# Side-chain choices for a nanobody against a Phaeodactylibacter inorganic diphosphatase

The site on this inorganic diphosphatase from Phaeodactylibacter posed a problem of mixed chemistry. Its strands and adjoining helix placed leucine and isoleucine side chains close to glutamate and lysine, so a binder had to cover nonpolar surface while leaving charged groups with either water or a partner.

Target sequence: MKNHWSFFFLALLIYSCQPEAAPADPDAYPARTPNGINVVVEIPAGTNIKIEYQKNSQRFEADQRDGKDRQIDFLPYPGNYGFIPSTQMDKAAGGDGDPLDVLLLCAALPTGTVVEARPIGSLQLIDEGELDTKVIAIPTDATLQTITPEDFTDFSIHYDGARHIIETWFLYYDGLGTNTFEGWLDESKTLALIAHYEQ

Starting nanobody (VHH) sequence: DVQLVESGGGLVQAGGSLRLSCAASGFTFSSDAMYWGRQAPGKGREWVSFIFSKVNFAAYASSVKGRFTISRDNAKNTLYLQMNNLKPEDTALYYCAKDNDSSYELDGDSWGQGTQVTVSS

Folding the sequences together gives this model.
Amino acid sequence: MKNHWSFFFLALLIYSCQPEAAPADPDAYPARTPNGINVVVEIPAGTNIKIEYQKNSQRFEADQRDGKDRQIDFLPYPGNYGFIPSTQMDKAAGGDGDPLDVLLLCAALPTGTVVEARPIGSLQLIDEGELDTKVIAIPTDATLQTITPEDFTDFSIHYDGARHIIETWFLYYDGLGTNTFEGWLDESKTLALIAHYEQ
Amino acid sequence: DVQLVESGGGLVQAGGSLRLSCAASGFTFSSDAMYWGRQAPGKGREWVSFIFSKVNFAAYASSVKGRFTISRDNAKNTLYLQMNNLKPEDTALYYCAKDNDSSYELDGDSWGQGTQVTVSS
């Protein structure tokens, strides 16, 4: 009787002292939540260093171009740029493709922040003959929201200026003629595209 | 004038197949993403499948994935929807649409009149 109670009490103490169950690896978060998607922030809004998450080292590191940190020679990022964890663009081929990219529309968040967001649509670009999708999302936390489109139609009518800024920015940020425009998907087609690439 | 004319609908038993066609004219078909939508009685319009113009990519609504296949023939200006293993809940008016990326019209897209698909149990 003493040993049973002592073991039980010790087991409860050990369990109670463990850290919160948030994944240590940002890429280990699920793609979906009950209210939307997870977004891992790589590049804070208003910054110009192309920071990318490196799966092998589990670190956020500046991308390299010609042996130097890649900087955007254009306007800084117009939102927080990152990815949807547990997604892979070449899922059907079974390779280690890049996850889906997201532009999160709110004030700057630190690199490595994982935040719940709601997709409102996606911008489809062609880069070197391949599909390059930019999911556009709003944080679900009302205290972070700076714009509040209900859906893609509302985004396209009430926030059309923002939509054109985002489109133009992605068309030109990496040099003239680097990207070509394919189209926009609304929120429902965007969710189907996310599900297509979900791990 | 953009014209989209759907055909191939009809009455079919559950488990059966139909192939829908959409004849397009009045625009450069090969330059635009295309999609199929449907509207069941008393329900709003929902998208079914879309196909891109510049890359080989297509996607499907979860309710039809694995049963329906979208394709396009740019030489014939024709969009197709192969529908297999049809269910009574697939009963709807099916329409094709082109995605207008720079339109400021109310809904932004151009649609056909539709073709009725009725799946009996």

All structures and binding outcomes described here were computed, and none was measured at the bench. Residues were numbered sequentially along each chain, not by an antibody scheme. Each round made one mutation in the parent sequence, meaning the best design up to that point.

## 1. A33R

Binder Ala33, in CDR1, only grazed target Glu182. With A33R, predicted binding came out stronger than for the parent sequence, and the mutation was carried forward.

Arg33 formed a salt bridge with target Glu182, hydrogen-bonded to the backbone of target Trp184 and rested against target Leu185. Binder Ser53 and the backbone of binder Lys54 gave up their hydrogen bonds to that glutamate. The longer side chain probably helped by reaching surface that alanine could not, although this round did not separate size from charge.

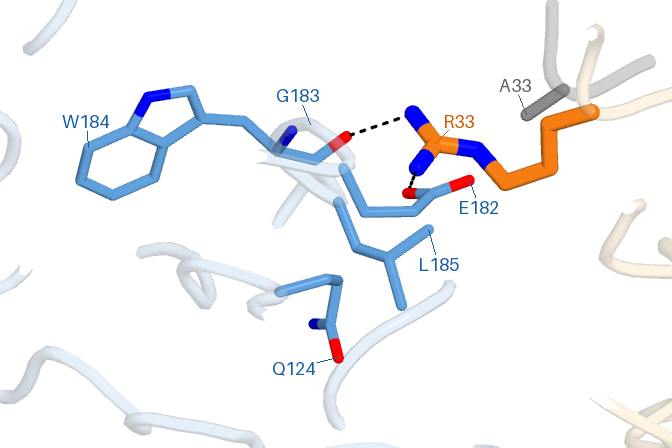
Close-up of A33R, with the old side chain in gray, the new one in orange, and target Gln124, Glu182, Gly183, Trp184 and Leu185 in blue. Only one of the repeated predictions is pictured each time, with dashes for its possible hydrogen bonds; the text counts only contacts that most of the models share.

## 2. F52V

In CDR2, binder Phe52 lay across target Gln124, Leu131 and Glu182. As I read the prediction, F52V was a large loss for binding, and the parent sequence stood.

Val52 reached only Glu182, and binder Trp47 lost its hydrogen bond to target Ser188. Valine was probably too small to span the neighbouring strands as the ring had.

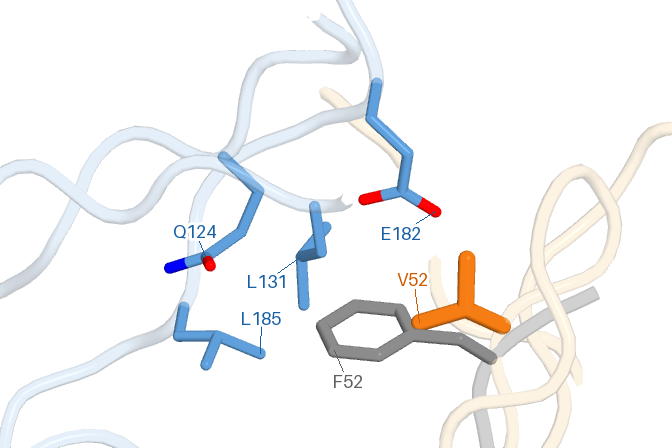
F52V beside target Gln124, Leu131, Glu182 and Leu185.

## 3. V55L

Binder Val55, also in CDR2, sat against target Glu130 and Leu131. The annotation for V55L read: predicted to be a much worse binder. It was not kept.

The variant could not be placed on the target with confidence, so its contacts offered no explanation. Leucine is longer than valine and branches farther from the backbone, which may have suited this spot poorly.

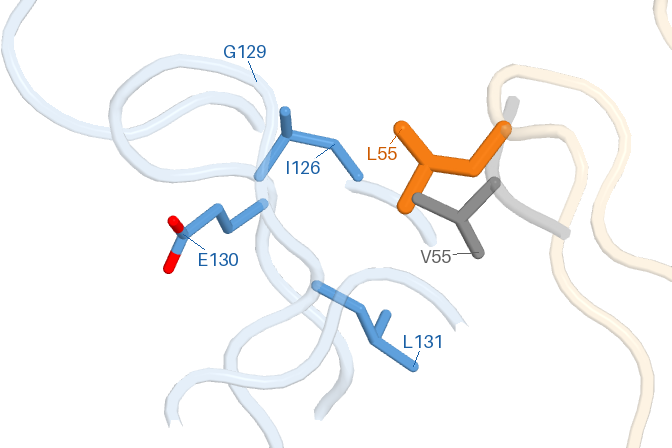
V55L with target Ile126, Gly129, Glu130 and Leu131.

## 4. D101N

Binder Asp101, in CDR3, made only glancing contact with target Phe181, Gly183 and Trp184. With D101N present, the binder's hold was predicted to tighten, and the mutation joined the parent sequence.

Asn101 settled against target Trp184. Because asparagine is nearly the same size as aspartate, the likely benefit was removal of the charge: a neutral amide costs less to withdraw from water beside an aromatic residue.

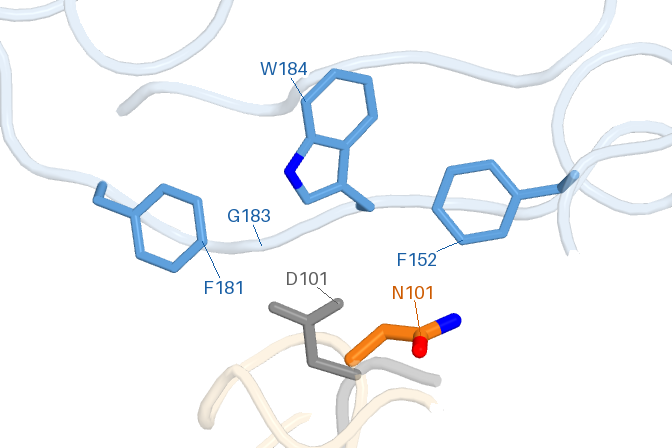
D101N near target Phe152, Phe181, Gly183 and Trp184.

## 5. F50E

The ring of binder Phe50, in CDR2, covered target Leu185 and Lys189. Against the target, the F50E variant was predicted to perform far worse than the parent sequence, and it was dropped.

Glu50 made a salt bridge with Lys189 but no longer covered Leu185. Several other contacts rearranged, with binder Arg33 also leaving Leu185 and binder Trp47 losing its hydrogen bond to target Ser188. The new ion pair apparently could not repay the lost nonpolar packing.

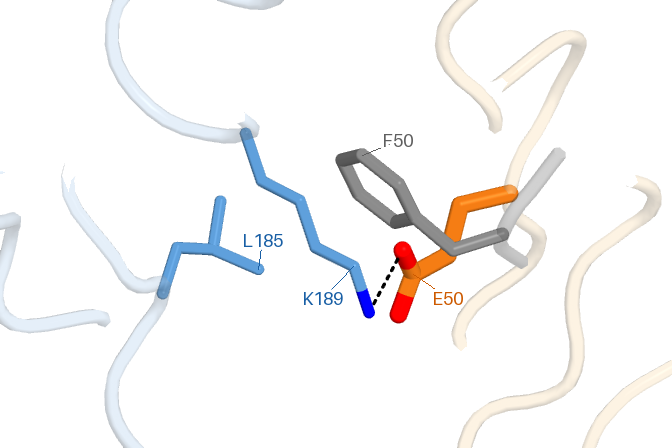
F50E facing target Leu185 and Lys189.

## 6. D99Y

Binder Asp99, in CDR3, lay just within reach of target Lys189. Under D99Y, the modelled interaction was strongly disfavoured, so aspartate stayed.

Tyr99 leaned on Lys189, while binder Arg33 lost its salt bridge with target Glu182 and its contact with target Leu185. The bulky ring may have disturbed the arginine, and it also removed a negative charge from beside the lysine.

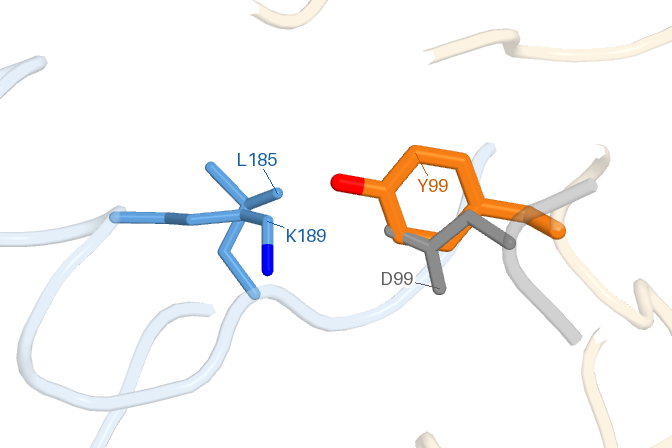
D99Y with target Leu185 and Lys189.

## 7. A59V

Binder Ala59, in CDR2, brushed Ala192 on the target's helix. With A59V, computed binding came out stronger, and this variant became the parent sequence.

Val59 packed against target Ala192 and Leu193, and binder Phe57 picked up contact with target Leu131. The two added methyl groups probably filled a small nonpolar gap against the helix.

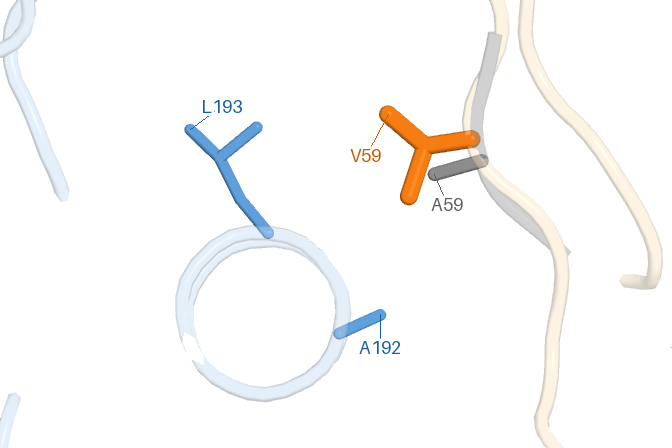
A59V next to target Ala192 and Leu193.

## 8. F57V

Binder Phe57, in CDR2, spread over target Leu131, Leu193, His196 and Tyr197. On my reading, F57V was a predicted gain for binding, and it was carried forward.

Val57 only skimmed those same residues, while binder Val55 gained contact with target Glu130. The contacts did not readily explain the improvement. One possibility was that the ring had crowded its surroundings and the smaller residue let the loop settle.

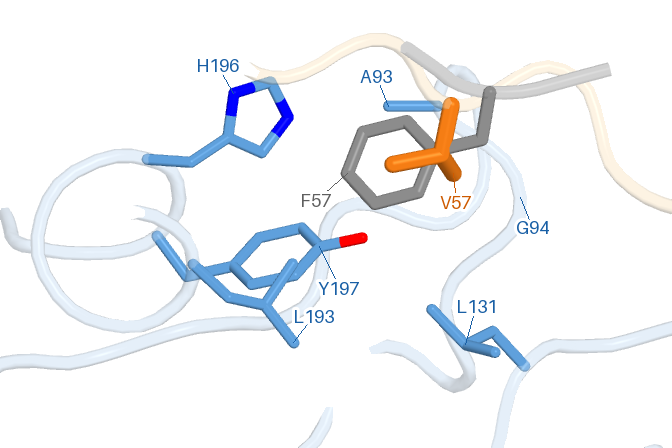
F57V among target Leu131, Leu193, His196 and Tyr197.

## 9. Y35V

Binder Tyr35, in CDR1, had only marginal contact with target Lys189 in the parent sequence. The note on Y35V read: probably neutral for predicted binding. The parent sequence was retained.

Val35 was just as marginal. Binder Asn101 lost its packing with target Trp184, and binder Tyr104 with target Phe181, at no evident cost. The ring at position 35 seemed to contribute little.

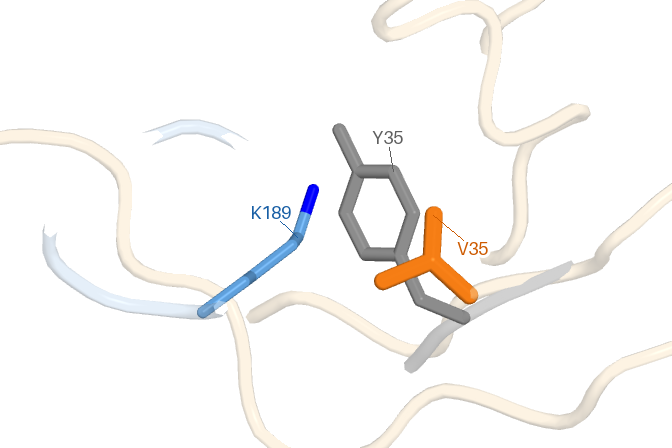
Y35V near target Lys189.

## 10. Y104P

Binder Tyr104, in CDR3, rested on target Phe181. With Y104P in place, the binder's grip was expected to stay about the same, and the mutation was not adopted.

Pro104 touched target Phe152 instead. One contact with an aromatic residue had plausibly been exchanged for another of similar worth.

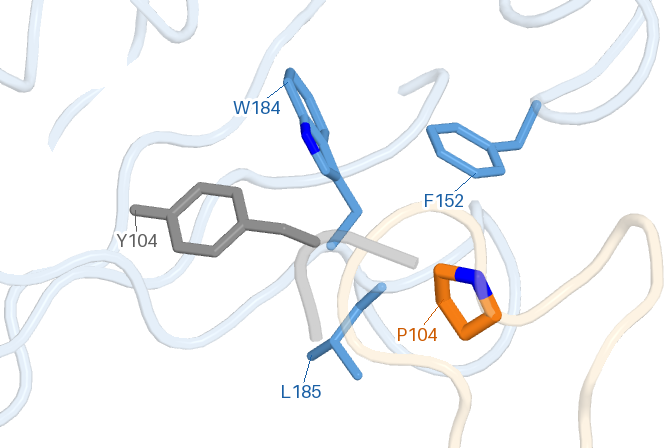
Y104P, with the old binder laid onto the new pose, beside target Phe152, Trp184 and Leu185.

## 11. V55I

Binder Val55 lay against target Glu130 and Leu131. In the model, the V55I variant performed worse against the target than the parent sequence, and it was set aside.

Ile55 kept Leu131 but lost Glu130. In CDR3, binder Leu106 gained contact with target Phe152 as binder Tyr104 left target Phe181. Together with V55L, this suggested little room for an extra carbon, with isoleucine perhaps doing less harm because it branches as valine does.

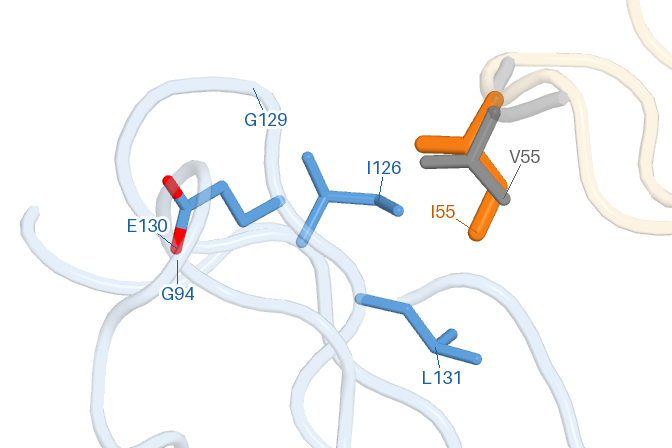
V55I alongside target Ile126, Gly129, Glu130 and Leu131.

## 12. F52L

Binder Phe52 bridged target Gln124, Leu131 and Glu182. Under F52L, interaction with the target was predicted to be heavily disfavoured, and phenylalanine remained.

Leu52 held only Leu131. Salt bridges also disappeared between binder Arg33 and target Glu182 and between binder Asp99 and target Lys189, a pair the parent sequence had by then formed. Since both valine and leucine fared badly, the position seemed to need the breadth of a flat ring as well as nonpolar character.

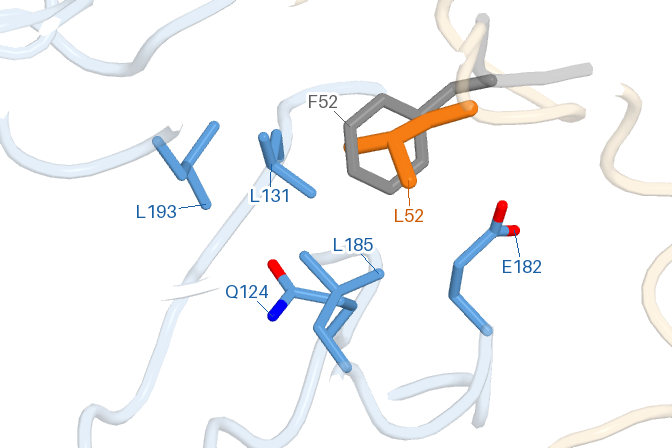
F52L with target Gln124, Leu131, Glu182, Leu185 and Leu193.

## 13. F50L

Binder Phe50 pressed on target Leu185 and Lys189. With F50L, predicted binding came out weaker than for the parent sequence, which was left unchanged.

Leu50 kept both partners, but binder Asp99 lost its salt bridge to target Lys189 and binder Asn101 its packing against target Trp184. Leucine probably preserved part of the ring's nonpolar cover, which would explain why it cost less than glutamate.

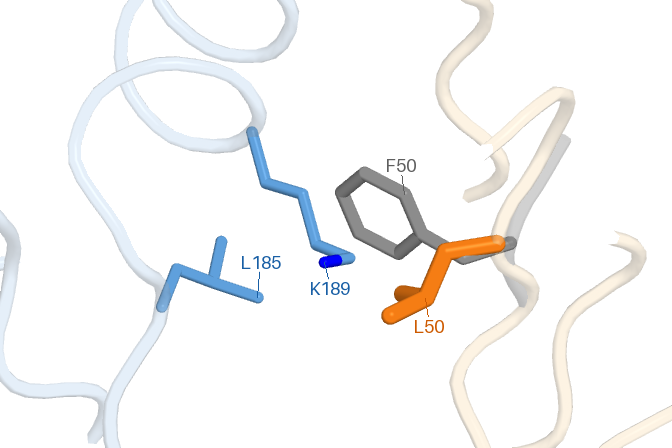
F50L against target Leu185 and Lys189.

## 14. K54Y

Binder Lys54, in CDR2, lay along target Ile126. I took K54Y to be a loss for modelled binding, and lysine was retained.

Tyr54 also touched Ile126, so the local contacts did not explain the result. Farther off, the backbone hydrogen bond between binder Asn101 and target Trp184 disappeared, as did the contact of binder Tyr104 with target Phe181. Losing a positive charge near the target's glutamates may have mattered.

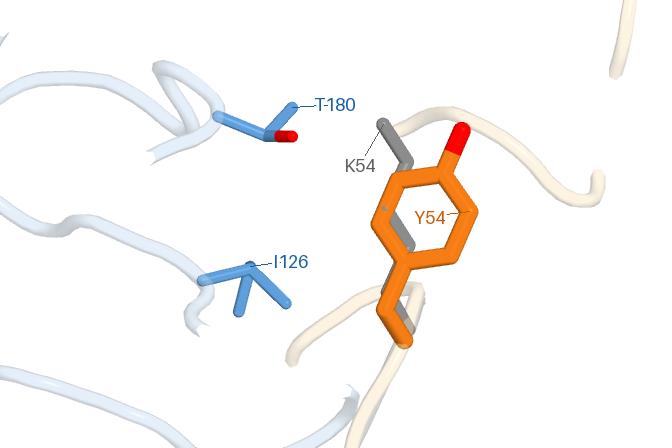
K54Y beside target Ile126 and Thr180.

## 15. R33L

Binder Arg33 paired with target Glu182, hydrogen-bonded to the target's Trp184 backbone and touched target Leu185. The entry for R33L read: probably no change in predicted binding. Arginine stayed in the parent sequence.

Leu33 kept only Leu185. Binder Phe52 gained contact with target Leu185 and Leu193, and the backbone of binder Ser53 bonded to target Glu182, although CDR3 lost some contacts. Reaching Leu185 may therefore have been the main advantage over alanine, or these adjustments may have offset the missing salt bridge.

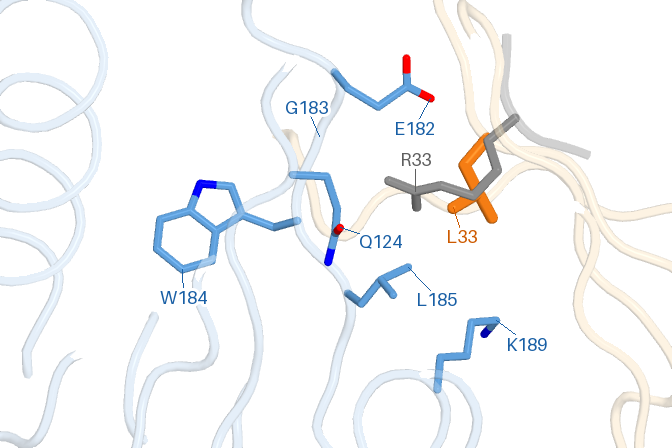
R33L near target Gln124, Glu182, Gly183, Trp184, Leu185 and Lys189.

## 16. F50N

Binder Phe50 sat over target Leu185 and Lys189. With F50N present, the binder's hold was predicted to loosen sharply, and the mutation was discarded.

Asn50 found no stable partner and the pose shifted. Binder Trp47 lost its contacts with target Ser188 and Lys189, and binder Val59 left target Ala192. As with glutamate, a polar side chain appeared unable to replace the nonpolar anchor.

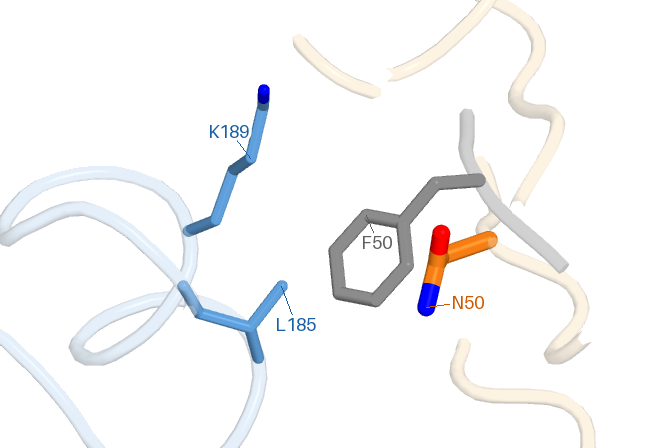
F50N with target Leu185 and Lys189.

## The resulting design

The best design was the parent sequence established in round 8, carrying A33R, F57V, A59V and D101N. Its predicted binding was far better than that of the start, and its interface was modelled with confidence.

Final sequence: DVQLVESGGGLVQAGGSLRLSCAASGFTFSSDRMYWGRQAPGKGREWVSFIFSKVNVAVYASSVKGRFTISRDNAKNTLYLQMNNLKPEDTALYYCAKDNNSSYELDGDSWGQGTQVTVSS

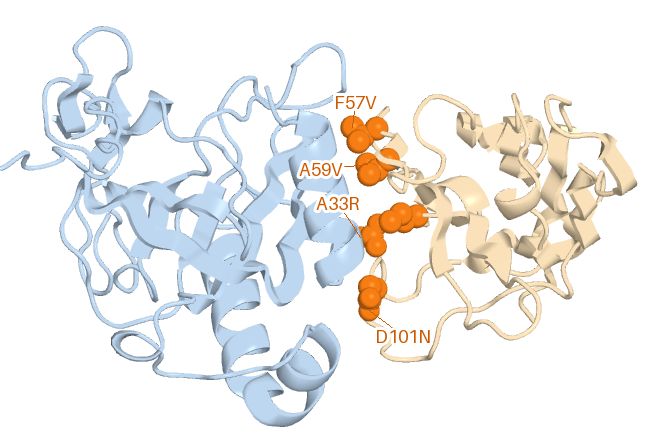
The whole final complex, with the target in pale blue, the binder in pale orange and the side chains that differ from the start as orange spheres.

## What this target wanted from a binder

Above all, the predictions favoured phenylalanine at binder positions 50 and 52, the first over target Leu185 and Lys189 and the second across target Gln124, Leu131 and Glu182. Around these rings they favoured valine: at binder position 55 against target Glu130 and Leu131, at 59 against target Ala192 and Leu193, and at 57 in place of a larger ring.

Binder position 33 did best with a side chain long enough to reach target Leu185, and arginine and leucine served about equally. Elsewhere on the binder, the models preferred neutral Asn101 beside target Trp184, acidic Asp99 beside target Lys189, and Lys54 along target Ile126. Binder positions 35 and 104 each tolerated the one replacement tried, while framework Trp47 contacted the target's helix but was never varied.

The changes to avoid, by these predictions, were polar residues or, less severely, leucine at binder position 50, smaller aliphatic residues at 52, leucine or isoleucine at 55, and tyrosine in place of the charges at 54 and 99.